Designing an antibody Fv against a bacterial YkoF-domain protein

The target was a bacterial thiamin/hydroxymethyl pyrimidine-binding YkoF putative domain-containing protein.

Target sequence: MLITAQFSIYPLKVENYGDYVYDTVRIVKSFGLDVTVGPTSSVTYGDSELIFKAFNEVMRQFEGKVHFVFVITLSNACPKP

Starting Fv, numbered sequentially along each chain: VH: QVHLVQSGSELKKPGASVKVSCKASGYASDILEMKWVRQAPGQGLEWMGWIYIITGKPAYAQGFTGRFVFSLDTSVDTAFLEISSLKTEDTGIYYCATELFGGDDPDDPGLGDEDVWGRGTLVTVSS VL: QSVLTQPPSASGTPGQSVNISCSGSSSYIGNRLVYWYQQLPGTAPKLLIYRAGIRPSGVPDRFSGSKSDTSASLAISGLRSEDEADYYCATFNIEDDESLFGGGTKLTVL

Structure prediction before any mutation:
Amino acid sequence: MLITAQFSIYPLKVENYGDYVYDTVRIVKSFGLDVTVGPTSSVTYGDSELIFKAFNEVMRQFEGKVHFVFVITLSNACPKP
Amino acid sequence: QVHLVQSGSELKKPGASVKVSCKASGYASDILEMKWVRQAPGQGLEWMGWIYIITGKPAYAQGFTGRFVFSLDTSVDTAFLEISSLKTEDTGIYYCATELFGGDDPDDPGLGDEDVWGRGTLVTVSS
Amino acid sequence: QSVLTQPPSASGTPGQSVNISCSGSSSYIGNRLVYWYQQLPGTAPKLLIYRAGIRPSGVPDRFSGSKSDTSASLAISGLRSEDEADYYCATFNIEDDESLFGGGTKLTVL
Repeated sequence: MLITAQFSIYPLKVENYGDYVYDTVRIVKSFGLDVTVGPTSSVTYGDSELIFKAFNEVMRQFEGKVHFVFVITLSNACPKP
Repeated sequence: QVHLVQSGSELKKPGASVKVSCKASGYASDILEMKWVRQAPGQGLEWMGWIYIITGKPAYAQGFTGRFVFSLDTSVDTAFLEISSLKTEDTGIYYCATELFGGDDPDDPGLGDEDVWGRGTLVTVSS
Repeated sequence: QSVLTQPPSASGTPGQSVNISCSGSSSYIGNRLVYWYQQLPGTAPKLLIYRAGIRPSGVPDRFSGSKSDTSASLAISGLRSEDEADYYCATFNIEDDESLFGGGTKLTVL
């Protein structure tokens, strides 16, 4: 189904958390999803199965490198601008 | 360890087509996109665009939206660049490249800490 | 026609330091990720510096990078004959996926 996903990542106990934010956005984009980068979070729009695959790949790539909080908000009611 | 193996040199006439292949050996799920780069003789490097591995969706740089087609055959871990209606100015070396994520370097806490390039495919277009 | 401007050549003698510049606008440098590539004669390019100043594994620490709003610089200290190569800056804009190469700089070691 088509959804809007707002997401942000909060790596824990690191000084360079901006690098992890960049890597998260790049991974999501590498699934062919457009990402709007905001000051506190990012937004993507697309097929839910594809979006969940992208988010899973983010978590897989950070496994064993950094502990994180990944905040994800999903809606099927907000069409992508 | 990922290696990119490109197809051999091509000699073509104007108006023909060419298909350059780029096979990933040791290919893992860490490759998310395949980039294509052109280098004309005596010139610098030029991004042509890329193809996303998961979706097969191509993205072309400005100037490469016409005669150039990126494609994949995931059954053999191979990306392709096809150039149709070849012109003499298409002569050059064509590289495939990718950036590896999740490297094992303990001094690099982020992703994308190394790249892999093919050796290049020389395409010569002459009448 | 590159929007990233590099000097076409640079030179030095062994043991010297050399800087290679990459100039542009803030929209092409300051707001983008910056990479440096080394291309030895007859070979494919190799990533030398990424994200303005980080070295991949295996790149000697005599290579360093820096960035300002409108320029980036690759510094090579302790110059060696094997450093004779072409050097390219490149930028990537994560928001629109635009990648650009500079025109390249041929480094000669005398």

All structures and binding outcomes here were predicted by computation, and none was measured.

Design 1 made the swap VH K57->H in CDR-H2 and was expected to reduce affinity. The lysine had only grazed target G32. The histidine variant could not be placed reliably on the target, so the contacts gave no explanation. The starting Fv remained the parent sequence.

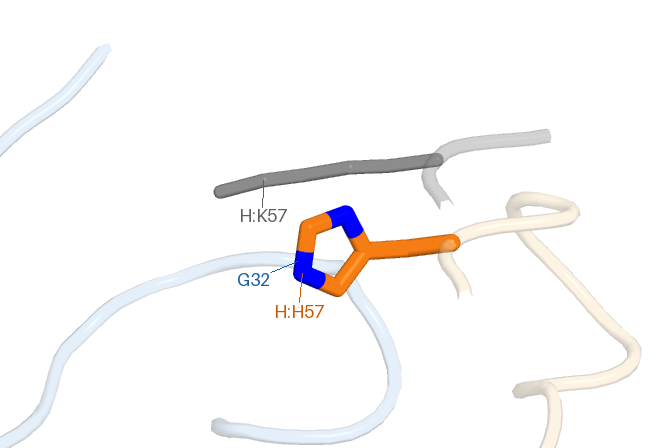
VH K57->H beside target G32, with the old side chain in gray, the new one in orange and target residues in blue. Each close-up shows one of several predicted models, with close polar atoms joined by dashes; the description keeps to bonds found in a majority of the models.

Design 2, VH F101->I in CDR-H3, was expected to enhance affinity greatly. Phenylalanine had rested against target R26 and Q61. Isoleucine nestled among target D23, I27, Q61 and F62 and made a backbone hydrogen bond to K65. VH S29 and D30 gained backbone hydrogen bonds to target R60 and Q61, respectively, although VH E99 lost its salt bridge to target R26. The compact, branched side chain probably fitted between the helices better than a flat ring. This became the parent sequence.

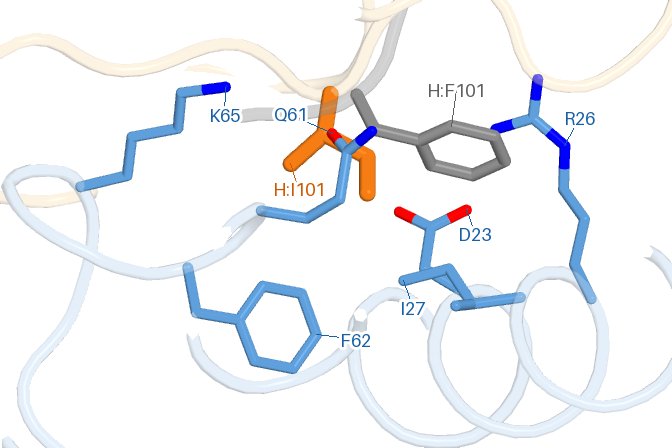
VH F101->I with target D23, R26, I27, Q61, F62 and K65, the old binder overlaid on the new pose.

Design 3 paired VH T55->S with VH P109->G, and predicted affinity was essentially unchanged. In CDR-H2, serine kept the threonine's contact with target F31 and added hydrogen bonds to the backbone of target S30. In CDR-H3, glycine gave up the proline's contacts with target K13, V14 and V66. Gain and loss may have cancelled, and neither swap was kept.

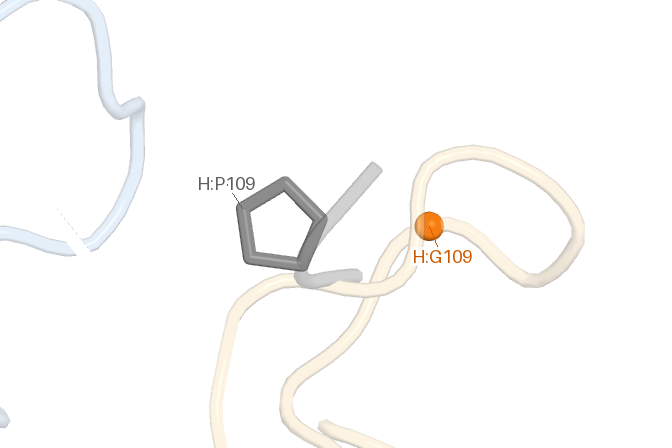
VH P109->G, the old binder overlaid on the new pose, with no target residue near enough to draw.

Design 4 combined VH L32->Y in CDR-H1 with VH P109->G. A reduction in affinity was expected. Leucine had lain against target R26 and I27, whereas tyrosine reached I27, S30, E57 and Q61 and hydrogen-bonded to the last two. However, the backbone hydrogen bonds from VH S29 and D30 disappeared, and G109 only skimmed the target. These losses may have outweighed the new bonds, and the parent sequence stood.

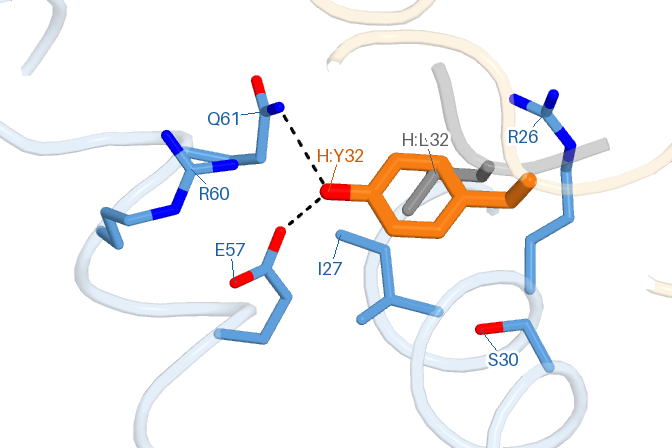
VH L32->Y with target R26, I27, S30, E57, R60 and Q61.

Design 5 carried VH T55->L, VH G102->W and VL D96->Y, which together were expected to reduce affinity sharply. Leucine met target F31 as threonine had, and VL position 96 made no lasting contact in either form. Where glycine had brushed target K65, tryptophan pressed against Y20, F62 and K65 and hydrogen-bonded to the Q61 backbone. Meanwhile VH S29 and D30 lost their bonds to target R60 and Q61. The added bulk may have unseated CDR-H1, but no swap could be singled out. All were dropped.

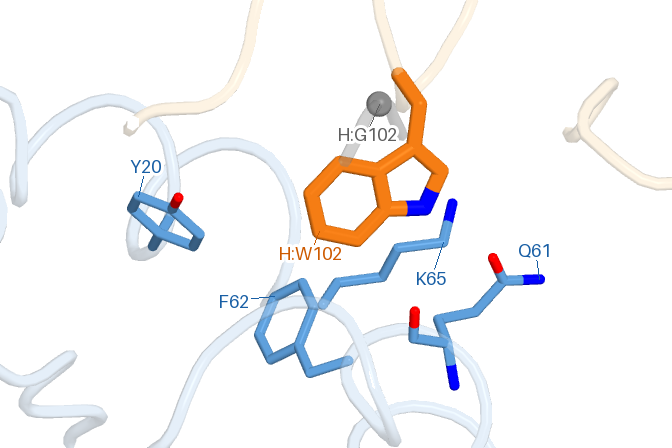
VH G102->W with target Y20, Q61, F62 and K65.

In design 6, VH L32->Y and VL N93->D were expected to reduce affinity. Position 93 in CDR-L3 held no stable contact before or after. Tyrosine again hydrogen-bonded to target E57 and Q61, while VH S29 and D30 lost their backbone bonds and VH I101 lost target F62. The ring seemed to disturb its neighbors, and the parent sequence was retained.

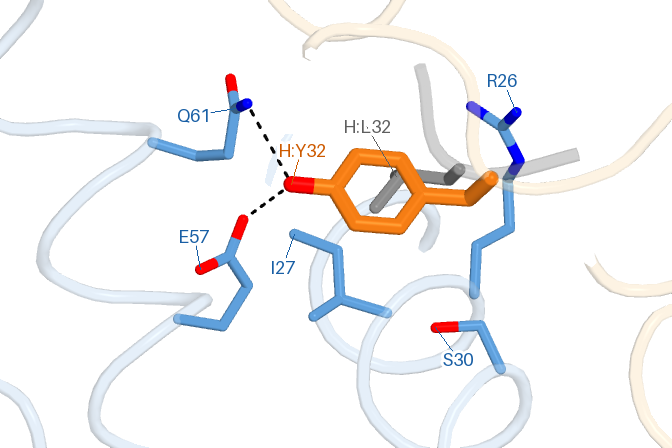
VH L32->Y with target R26, I27, S30, E57 and Q61.

Design 7 swapped VL R51->Q and VL E95->L, and expected affinity fell. The CDR-L2 arginine had formed salt bridges with target D19 and D23, despite lying near the positively charged target R26. Neutral glutamine held only D19, through a hydrogen bond and close contact. In CDR-L3, leucine still touched target V37 but lacked the glutamate's hydrogen bonds involving target K29 and V37. Losing charge pairing at the acidic patch was a plausible cause, though not an isolated one. Both swaps were discarded.

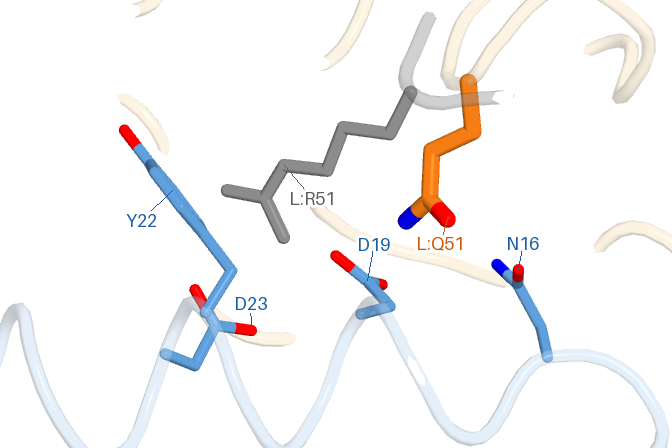
VL R51->Q with target N16, D19, Y22 and D23.

Design 8 brought together VH T55->S, VL L33->Y and VL E95->I, leaving expected affinity about where it was. Serine again bonded to the target S30 backbone. The CDR-L1 tyrosine kept the leucine's contact with target Y22 and added a hydrogen bond to D19. Isoleucine lost the glutamate's hydrogen bond to target V37 but lay against Y22, V25 and V37. The Fv shifted, and VH P106 left target G64, V66 and H67, perhaps offsetting the gains. The parent sequence stayed.

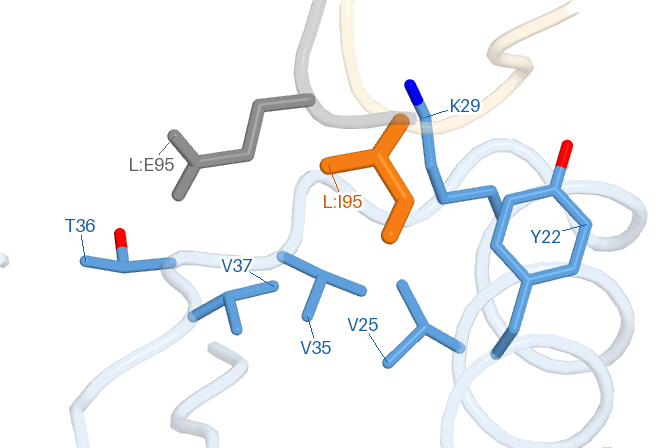
VL E95->I with target Y22, V25, K29, V35, T36 and V37.

Design 9, VH I54->Y in CDR-H2, was expected to reduce affinity. Both side chains rested on target F31, so the larger ring found no new partner. VH P106 also lost its contacts with target G64, V66 and H67, suggesting that the extra bulk was felt elsewhere. Isoleucine was retained.

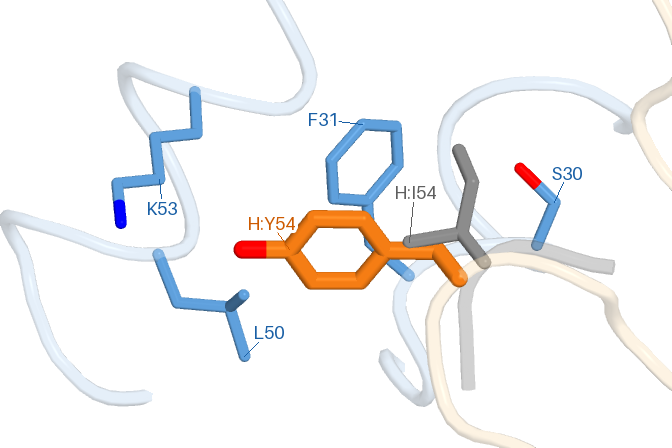
VH I54->Y with target S30, F31, L50 and K53.

Design 10 made VH L32->Y alone, and lower affinity was predicted. Tyrosine bonded to target E57 and Q61 as before, but VH S29 and D30 lost their backbone bonds, and D30 lost its salt bridge to target R60. In this parent sequence, the tyrosine apparently cost more than it supplied, and it was not kept.

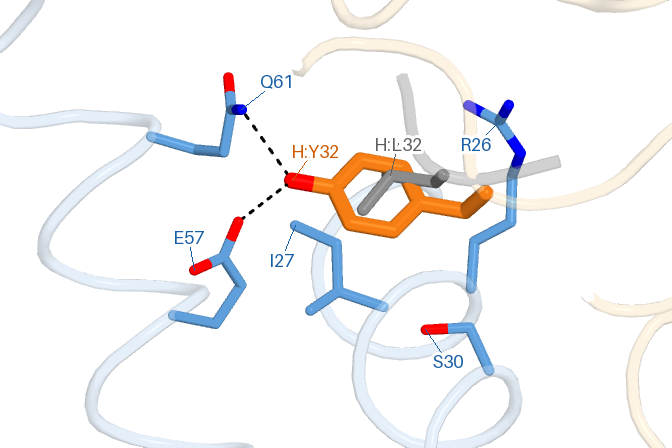
VH L32->Y with target R26, I27, S30, E57 and Q61.

Design 11 combined VH L32->Y, VH T55->S and VL N93->D and was expected to enhance affinity. Tyrosine spanned target I27, S30, E57 and Q61, hydrogen-bonding to E57. VH Y32, I53, I54 and S55 all made backbone hydrogen bonds with target S30, although VH D30 lost its salt bridge and backbone bond. VL D93 stayed off the target.

Only the serine distinguished this from design 6, yet designs 3 and 8 had contained it with no net gain. This suggested cooperation: removing the threonine's methyl group may have let CDR-H2 settle against the helix in a way that suited the tyrosine. The role of VL D93 remained unclear. All three swaps entered the parent sequence.

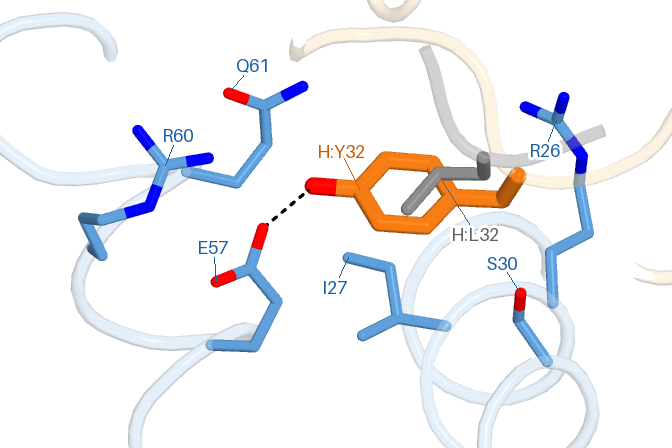
VH L32->Y with target R26, I27, S30, E57, R60 and Q61.

For design 12, VH Y32->G and VH G110->R, a large reduction in affinity was expected. Glycine gave up the tyrosine's reach across the helices and only grazed target S30, with which VH I53 and I54 also lost their backbone bonds. Position 110 in CDR-H3 just brushed target N16 in either form. The missing ring was the likelier cause, and both swaps were dropped.

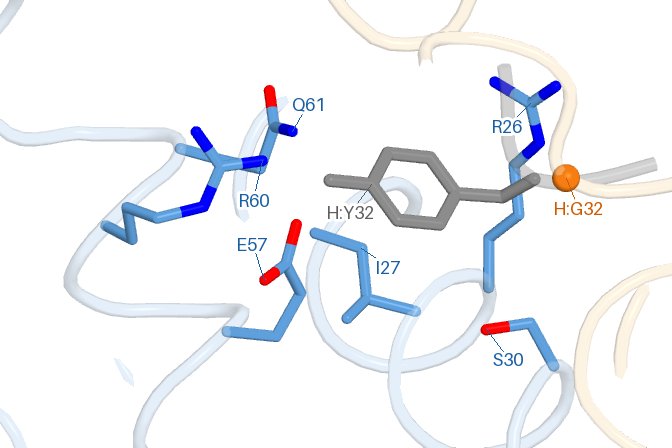
VH Y32->G with target R26, I27, S30, E57, R60 and Q61.

Design 13 made VL I94->V and VL S99->G in CDR-L3, and the pair was expected to enhance affinity. Valine preserved the isoleucine's contacts with target Y22, V25 and R26 and its backbone bond to K29. Position 99 had no lasting contact either way. Elsewhere, VH E33 settled against target R26 and VH D113 no longer sat near target D23, possibly easing charge repulsion, while VL E95 lost its backbone bond to target K29. The contacts did not clearly explain the gain or assign it to either swap. Both joined the parent sequence.

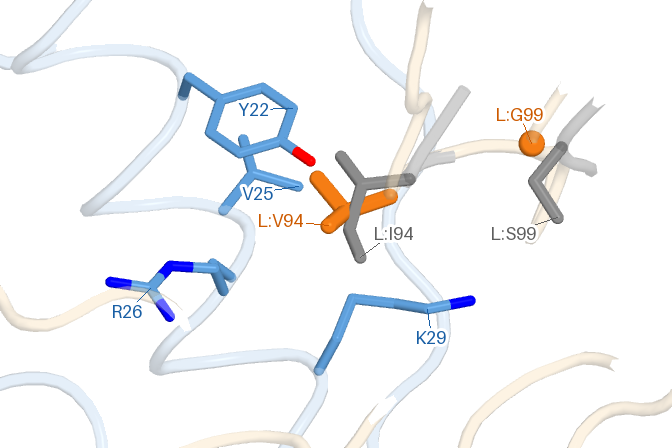
VL I94->V and VL S99->G with target Y22, V25, R26 and K29.

Design 14 carried VH Y32->G, VH P109->G and VL L33->I, and predicted affinity dropped steeply. G32 again lost nearly all of the tyrosine's contacts. P109 had been only lightly in touch with target K65, and VL I33 met target Y22 as leucine had. The Fv shifted, bringing VH E99 near the like-charged target D23. Together with design 12, this pointed to VH Y32 as an anchor. The parent sequence was unchanged.

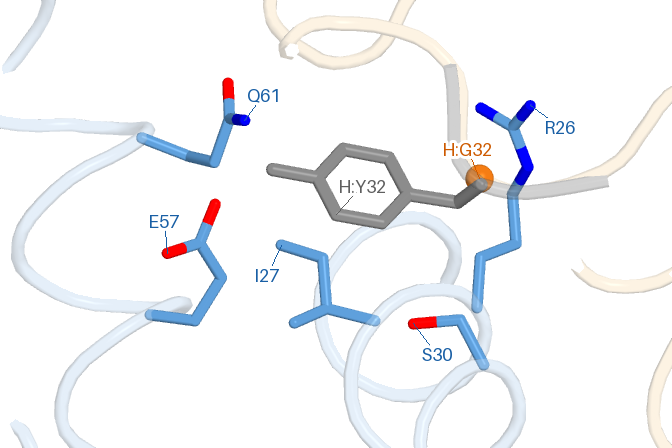
VH Y32->G with target R26, I27, S30, E57 and Q61.

Design 15, VH I54->G with VH I101->L, was expected to reduce affinity. Glycine kept a backbone bond to target S30 but lost the side-chain contacts with S30 and F31. Leucine retained target D23, I27 and Q61 but not R26. VH Y32, I53 and S55 each lost bonding to target S30, suggesting a looser grip on the helix. Neither swap was tested alone or kept.

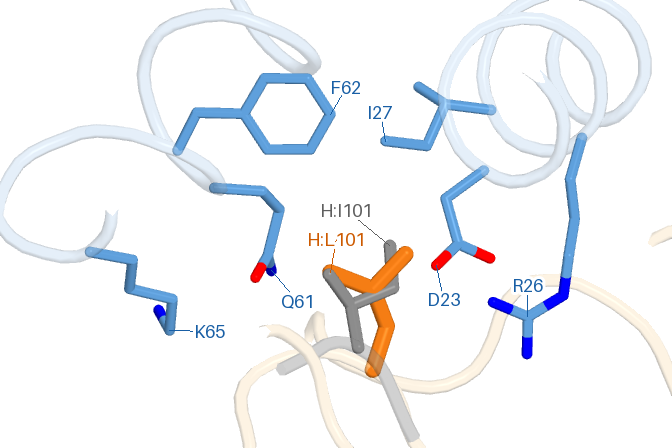
VH I101->L with target D23, R26, I27, Q61, F62 and K65.

Design 16 combined VH S29->N, VH E33->Y and VL R51->I, which were expected to reduce affinity substantially. In CDR-H1, asparagine lost the serine's faint contacts with target E57 and Q61, and tyrosine lay against target S30 in place of the glutamate's salt bridge to R26. VL I51 touched target Y20 and D23 but could not replace the arginine's salt bridge to D23. The Fv adopted a different pose, plausibly because it had lost charge pairing on both chains. The swaps were discarded.

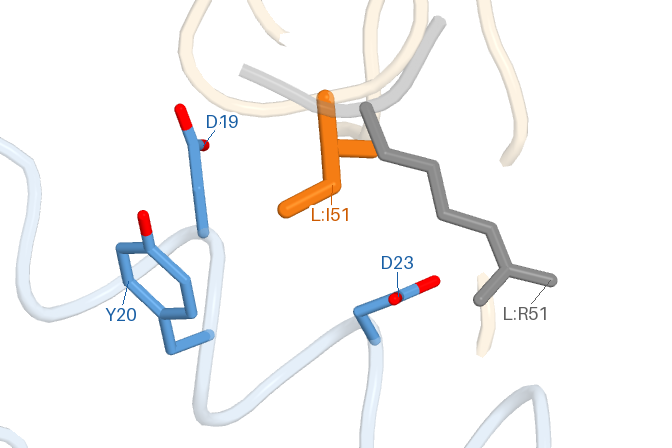
VL R51->I with target D19, Y20 and D23, the old binder overlaid on the new pose.

Design 13 was the best overall, with a confidently modelled interface and a predicted affinity far above that of the start. It carried VH L32->Y, T55->S and F101->I, and VL N93->D, I94->V and S99->G.

Final sequence: VH: QVHLVQSGSELKKPGASVKVSCKASGYASDIYEMKWVRQAPGQGLEWMGWIYIISGKPAYAQGFTGRFVFSLDTSVDTAFLEISSLKTEDTGIYYCATELIGGDDPDDPGLGDEDVWGRGTLVTVSS VL: QSVLTQPPSASGTPGQSVNISCSGSSSYIGNRLVYWYQQLPGTAPKLLIYRAGIRPSGVPDRFSGSKSDTSASLAISGLRSEDEADYYCATFDVEDDEGLFGGGTKLTVL

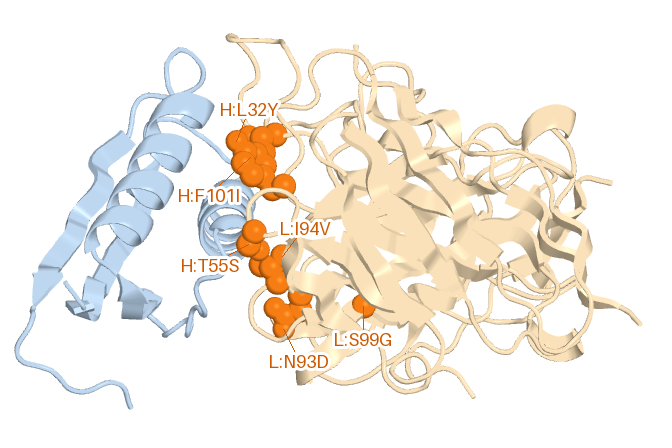
The final complex, with the target in pale blue, the binder in pale orange and side chains that differ from the start as orange spheres.

The predictions favored a binder that gripped the target helix running from D19 to F31 and reached across to E57 and Q61. The clearest preference was for isoleucine over phenylalanine at VH 101, beside target D23, I27 and Q61. Tyrosine at VH 32 was favored only in the company of a small serine at VH 55, with CDR-H2 hydrogen-bonded to target S30. Medium or small aliphatic side chains suited the hydrophobic patches: isoleucine at VH 54 against target F31, and valine at VL 94, introduced with VL G99, against target Y22 and V25.

The favored design also matched the target's charges, placing VL R51 by target D19 and D23, VH E33 by target R26, VL D97 by target K29 and VH K57 by target D34. The predictions argued against histidine at VH 57 and tyrosine at VH 54. Less directly, since these came with other swaps, they disfavored removing the charge at VL 51 or VH 33, glycine at VH 32 or 54, and tryptophan at VH 102. New contacts at a swapped position often brought no predicted gain when neighboring residues lost their hold.